# Substitutions in a minibinder against a Chaetothyriales GST N-terminal domain-containing protein

Target sequence: MAEETIFIVYSNSTTLWGQLAYGIRRMSATVAGTPCPALELTHGGLGSSERPEWARAKKEIPVDLKQQHFDEIPSDLKHYIEVNKYEFPCVVGRTTDGRFHMLFADSELPDFVHNPAKFVNTLRKRAVDAGMTWK

Starting binder, the initial reference: NDYEKILARLVEKAEKADSIEEKFALFQEMDRVFFKIMSSNKYSPEDKKRVDEELVAIFKIIV

The two are predicted to dock like this:
Amino acid sequence: MAEETIFIVYSNSTTLWGQLAYGIRRMSATVAGTPCPALELTHGGLGSSERPEWARAKKEIPVDLKQQHFDEIPSDLKHYIEVNKYEFPCVVGRTTDGRFHMLFADSELPDFVHNPAKFVNTLRKRAVDAGMTWK
Amino acid sequence: NDYEKILARLVEKAEKADSIEEKFALFQEMDRVFFKIMSSNKYSPEDKKRVDEELVAIFKIIV
């Protein structure tokens, strides 16, 4: 049986080009947007360490949590995202049967950037609805 | 390798890019190429590292 896991998948890469390009895209973004709302939620954008609010909120997540860049995710998750034509960033749950479930699409994540506690409360609901035990 | 032809064309565009608009459009094209290659399972880690390094080198041409 697979381990229940929640994946937060970022739209950026930590490679040399990836870091350069993300910085340029973020500086070019208007007030209305960010290239990666998932990275804003957890790190505040370009920060190297997690926001204190995120660090506190994720203590309420009893499920294994992977915070990974799009080029670091396992190939089965990559395939799931590709065949379903999902975009990055996204949040995906894996149940014990090894199946993946989209929990937050890229378009939803901007609503949670300023409220990690609300994100975690919504995550719990969606994870349980997808069949995760949440413990 | 199919990415080698793509990279060579990007070098040509970088050498010809004159305006800020052309350089930014090329940057966006380079980032799309990066995303496509890095998100694919058909490229080796070595190929992906080479693409990363080459894109940085091409960027130096346009700045």

Every structure and outcome here is predicted by computation, not measured.

## Serine 40 to glutamate, valine 56 to glutamate

Q: What do glutamates at binder loop position 40 and helix 3 position 56 do?

A: The modelled interface deteriorates sharply, and the variant cannot be placed reliably. Ser40 only grazes target Lys78, whereas Val56 rests against target Leu16 and Trp17, so charge on that hydrophobic patch is the likelier problem.

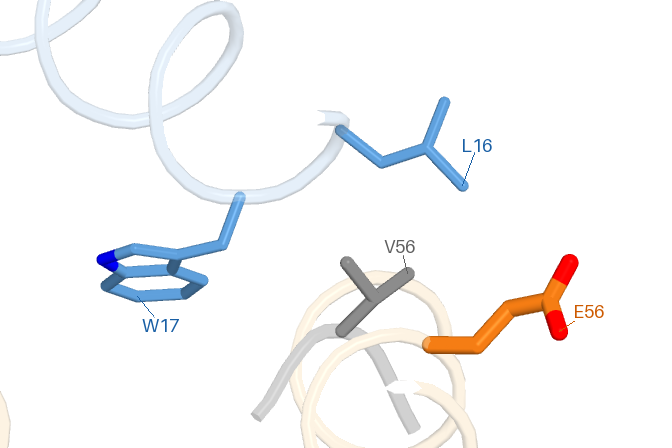
Valine 56 to glutamate, overlaid on the reference pose, with the old side chain gray, the new orange, and target Leu16 and Trp17 blue. Dashes in these pictures mark polar contacts in a single prediction; a bond that most other predictions lack is treated as absent in the text.

## Phenylalanine 24 to tyrosine, lysine 60 to glycine

Q: How does the binder fare with Tyr24 in helix 2 and Gly60 in helix 3?

A: The modelled interface improves, making this the reference. Phe24 skims target Ile24 and Ser28, while Tyr24 settles against Ser28, perhaps suiting that polar neighbour. Position 60 makes no lasting contact either way, and neither substitution can be credited alone.

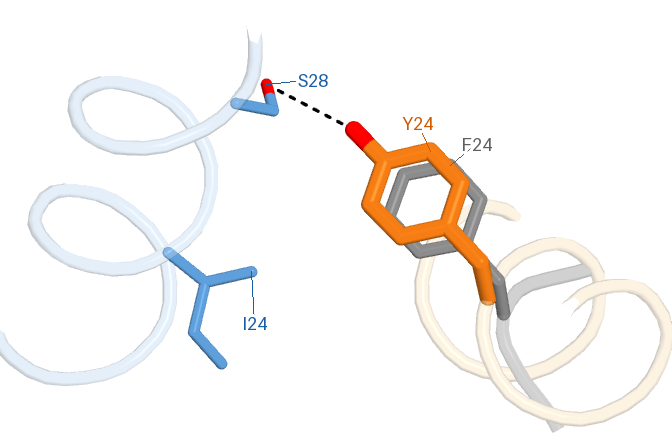
Phenylalanine 24 to tyrosine, with target Ile24 and Ser28.

## Leucine 55 to tyrosine, phenylalanine 59 to valine

Q: What if helix 3 carries a larger Tyr55 and a smaller Val59?

A: The modelled interface deteriorates greatly, leaving no dependable pose. Both original residues touch target Trp17, and Phe59 also reaches target Leu20 and Ile24. Reshaping the pair probably spoils this hydrophobic fit.

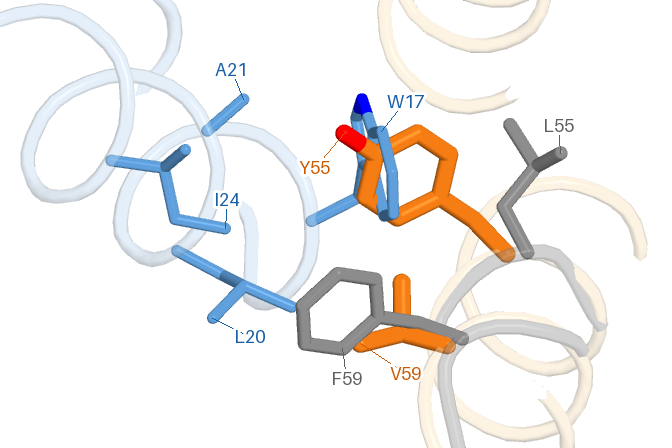
Leucine 55 to tyrosine and phenylalanine 59 to valine, overlaid on the reference pose, with target Trp17, Leu20 and Ile24.

## Phenylalanine 34 to arginine, serine 40 to glutamate

Q: What follows from Arg34 in helix 2 and Glu40 in the loop?

A: The modelled interface deteriorates severely, and placement becomes uncertain. Phe34 covers target Ser13, Thr15, Trp17 and Gly18, a surface that may suit a ring better than a flexible charge. Glu40 could also contribute.

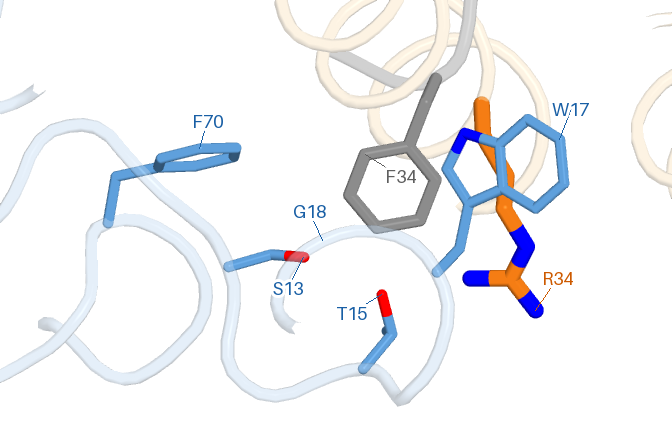
Phenylalanine 34 to arginine, with target Ser13, Thr15 and Trp17.

## Glutamine 28 to tryptophan, aspartate 31 to glutamine

Q: How do Trp28 and Gln31 fare in helix 2?

A: The modelled interface deteriorates markedly, with no convincing pose. Gln28 hardly reaches target Arg25, but Asp31 forms a salt bridge with it and hydrogen-bonds to target Trp17. Losing the charge may be responsible, as may the added bulk.

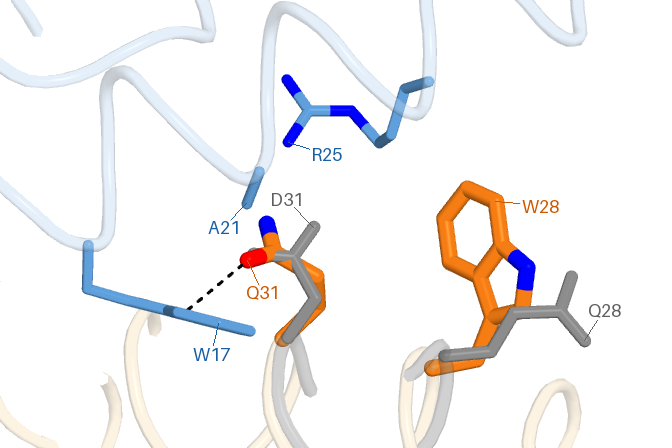
Glutamine 28 to tryptophan and aspartate 31 to glutamine, with target Trp17 and Arg25.

## Phenylalanine 34 to histidine, lysine 49 to glutamine

Q: What about His34 in helix 2 with Gln49 in helix 3?

A: The modelled interface deteriorates sharply. His34 keeps target Trp17 and hydrogen-bonds to Thr15, but gives up Ser13 and Gly18. Binder Met38 loses target Asp71, and binder Asp52 loses target Leu16. Position 49 has no persistent contact before or after, though an indirect effect is possible.

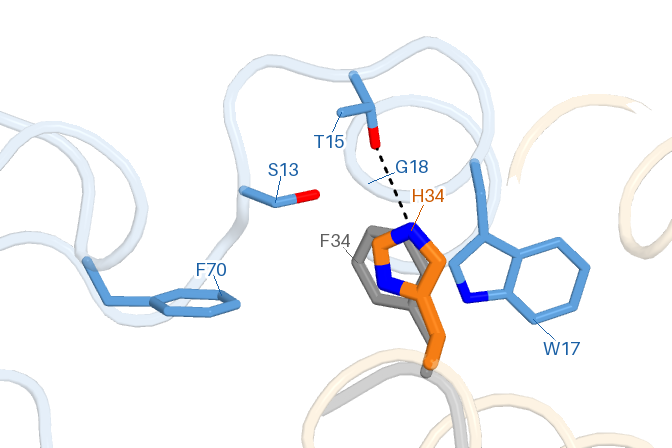
Phenylalanine 34 to histidine, with target Ser13, Thr15 and Trp17.

## Phenylalanine 34 to methionine, phenylalanine 35 to leucine

Q: What happens when Met34 and Leu35 replace neighbouring helix 2 rings?

A: The modelled interface deteriorates greatly, and no reliable arrangement emerges. In the reference, Phe34 meets target Trp17, and Phe35 meets target Phe70 and Phe88. Hydrophobicity alone seems insufficient for this pair.

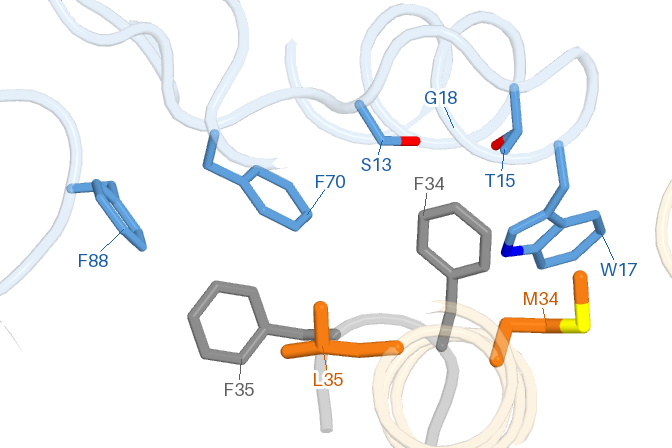
Phenylalanine 34 to methionine and phenylalanine 35 to leucine, with target Trp17, Phe70 and Phe88.

## Phenylalanine 27 to valine, aspartate 31 to leucine

Q: What do Val27 and Leu31 do in helix 2?

A: The modelled interface deteriorates severely, leaving the pose unresolved. Valine probably cannot span target Trp17, Ala21, Ile24 and Arg25 as Phe27 does, and leucine cannot supply Asp31's salt bridge or hydrogen bond.

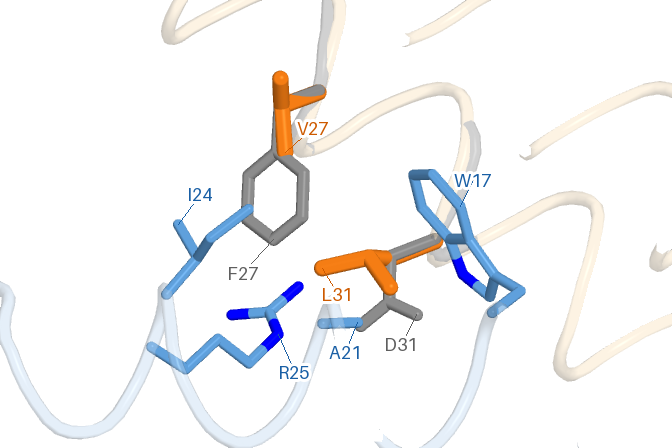
Phenylalanine 27 to valine and aspartate 31 to leucine, overlaid on the reference pose, with target Trp17 and Arg25.

## Phenylalanine 34 to valine

Q: How does binder Val34 fare by itself?

A: The modelled interface deteriorates steeply, with no trustworthy placement. This isolates position 34: a short, branched side chain apparently cannot replace the ring lying against target Trp17 and its neighbours.

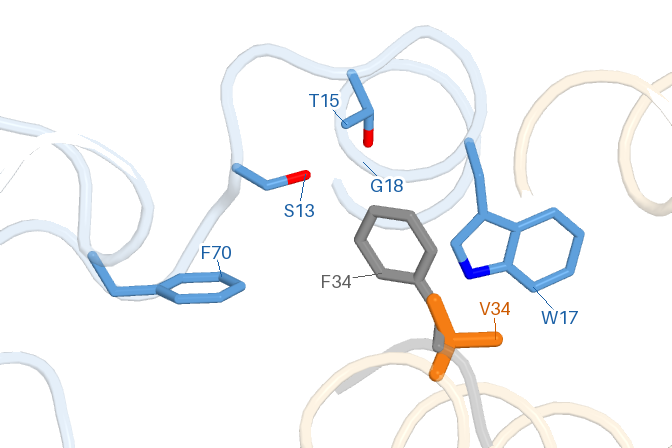
Phenylalanine 34 to valine, with target Ser13, Thr15 and Trp17.

## Phenylalanine 35 to methionine, phenylalanine 59 to tyrosine

Q: What comes of Met35 in helix 2 and Tyr59 in helix 3?

A: The modelled interface deteriorates greatly, and the binder shifts. Met35 keeps target Phe70 and Phe88 and adds Ser11, while Tyr59 retains target Trp17, Leu20 and Ile24. These contacts do not explain the decline.

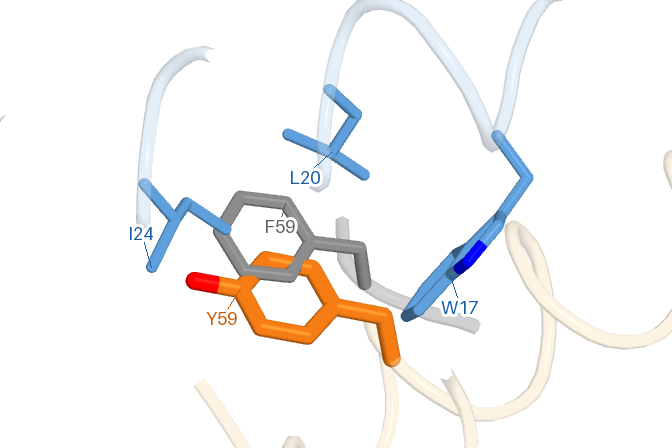
Phenylalanine 59 to tyrosine, with target Trp17, Leu20 and Ile24.

## Phenylalanine 34 to histidine, serine 39 to tryptophan

Q: What if helix 2 combines His34 with Trp39?

A: The modelled interface improves, and this variant becomes the reference. Trp39 keeps serine's backbone hydrogen bond to target Lys78 and adds packing against Phe70, Ile73, Lys78, Ile81, Glu82 and Phe88. His34 again bonds to target Thr15 and touches Trp17, while binder Asp52 loses packing against target Leu16. Since His34 fares poorly alongside Gln49, tryptophan filling this largely hydrophobic patch probably drives the gain, though it is untested alone.

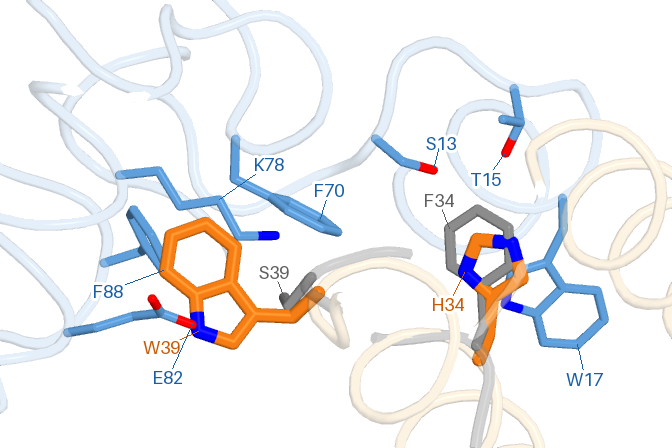
Phenylalanine 34 to histidine and serine 39 to tryptophan, with target Thr15, Trp17, Phe70, Lys78 and Phe88.

## Tryptophan 39 to arginine, asparagine 41 to glutamate

Q: How do Arg39 in helix 2 and Glu41 in the loop fare?

A: The modelled interface deteriorates sharply, and the pose moves. Arg39 trades tryptophan's contacts for a salt bridge to target Asp106, and Glu41 loses asparagine's hydrogen bond to target Lys78. Target Trp17 also loses its bond to binder Asp31 and packing with Asp52. The new charge pair seems poor compensation.

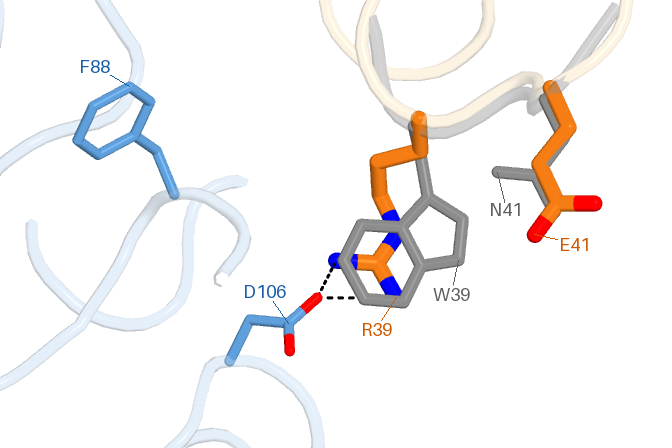
Tryptophan 39 to arginine and asparagine 41 to glutamate, the reference overlaid on the new pose, with target Phe88 and Asp106.

## Leucine 55 to lysine, phenylalanine 59 to isoleucine

Q: What follows from Lys55 and Ile59 in helix 3?

A: The modelled interface deteriorates severely, and the binder's position becomes doubtful. A charge replaces leucine beside target Trp17, and the ring reaching target Leu20 and Ile24 disappears. Both plausibly disrupt hydrophobic packing.

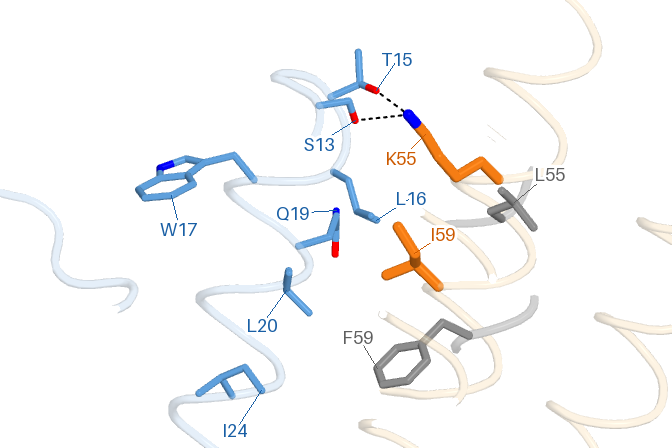
Leucine 55 to lysine and phenylalanine 59 to isoleucine, with target Trp17, Leu20 and Ile24.

## Phenylalanine 59 to valine

Q: What does binder Val59 do alone?

A: The modelled interface deteriorates, though not drastically. Valine keeps target Trp17 and Leu20 but misses Ile24, and binder Tyr24 loses target Ser28. Phenylalanine's longer reach appears useful.

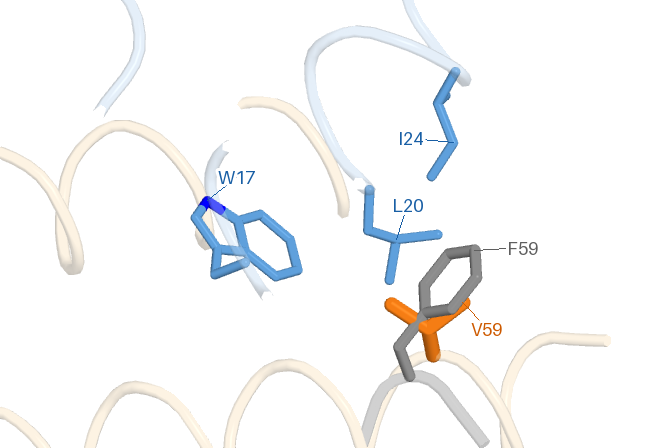
Phenylalanine 59 to valine, with target Trp17, Leu20 and Ile24.

## Tyrosine 24 to isoleucine

Q: What happens with isoleucine at binder position 24?

A: The modelled interface improves, giving a new reference. Isoleucine leaves target Ser28 and only brushes Val31 and Ala32. However, binder Phe27 gains target Ala32, and binder Gln28 hydrogen-bonds to target Arg25 and the Ala32 backbone. The smaller side chain may let these neighbours approach, outweighing binder Asp52's lost packing against target Trp17.

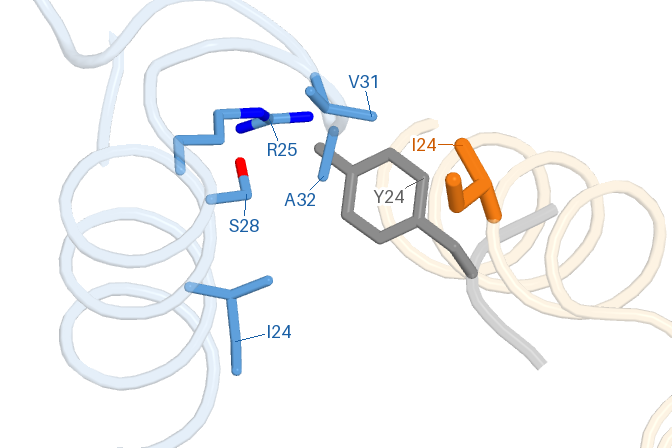
Tyrosine 24 to isoleucine, with target Arg25, Ser28, Val31 and Ala32.

## Phenylalanine 27 to tyrosine, methionine 38 to arginine

Q: What about Tyr27 and Arg38 in helix 2?

A: The modelled interface deteriorates greatly. Tyr27 hydrogen-bonds to the target's Ala21 backbone, Arg38 keeps target Phe70 while adding Thr15 and a salt bridge to Asp71, and binder His34 gains target Ser13. But Tyr27 loses target Arg25, binder Gln28 loses its hydrogen bonds, and binder Asp31 stops packing against target Trp17. These losses may outweigh the gains.

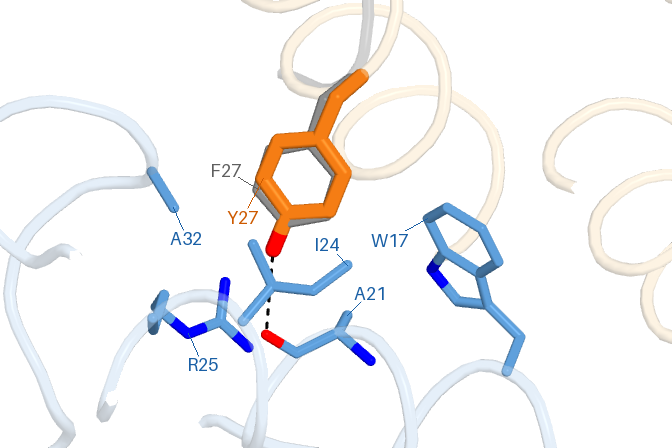
Phenylalanine 27 to tyrosine, with target Trp17, Ala21, Arg25 and Ala32.

## The best design and what the target wants

The best design is the tyrosine 24 to isoleucine variant: NDYEKILARLVEKAEKADSIEEKIALFQEMDRVHFKIMWSNKYSPEDKKRVDEELVAIFGIIV

It differs from the start by Ile24, His34, Trp39 and Gly60, and its modelled interface is greatly improved and confidently predicted.

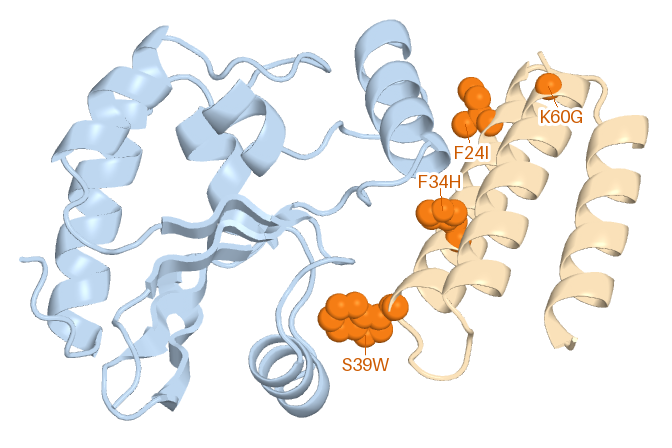
The final complex, target pale blue and binder pale orange, with side chains that differ from the start as orange spheres.

The predictions favor surrounding target Trp17 with hydrophobic binder residues: Phe27, Met30, Leu55, Val56 and Phe59. Position 34 appears to need a flat ring, with histidine succeeding only alongside Trp39. Around target Phe70, they favor binder Phe35, Met38 and the broad ring of Trp39.

The favored polar anchors are binder Asp31 and Gln28 at target Arg25, binder Asp52 at target Thr15 and the adjoining backbone, and binder Asn41 at target Lys78. At peripheral binder position 24, isoleucine is preferred to tyrosine.

The predictions argue against shrinking positions 34 or 59 to valine. Less conclusively, because the substitutions come in pairs, they disfavor charges at hydrophobic contacts and replacing Phe27, Asp31 or Phe35. They do not reward new salt bridges that come at the expense of existing packing and hydrogen bonds.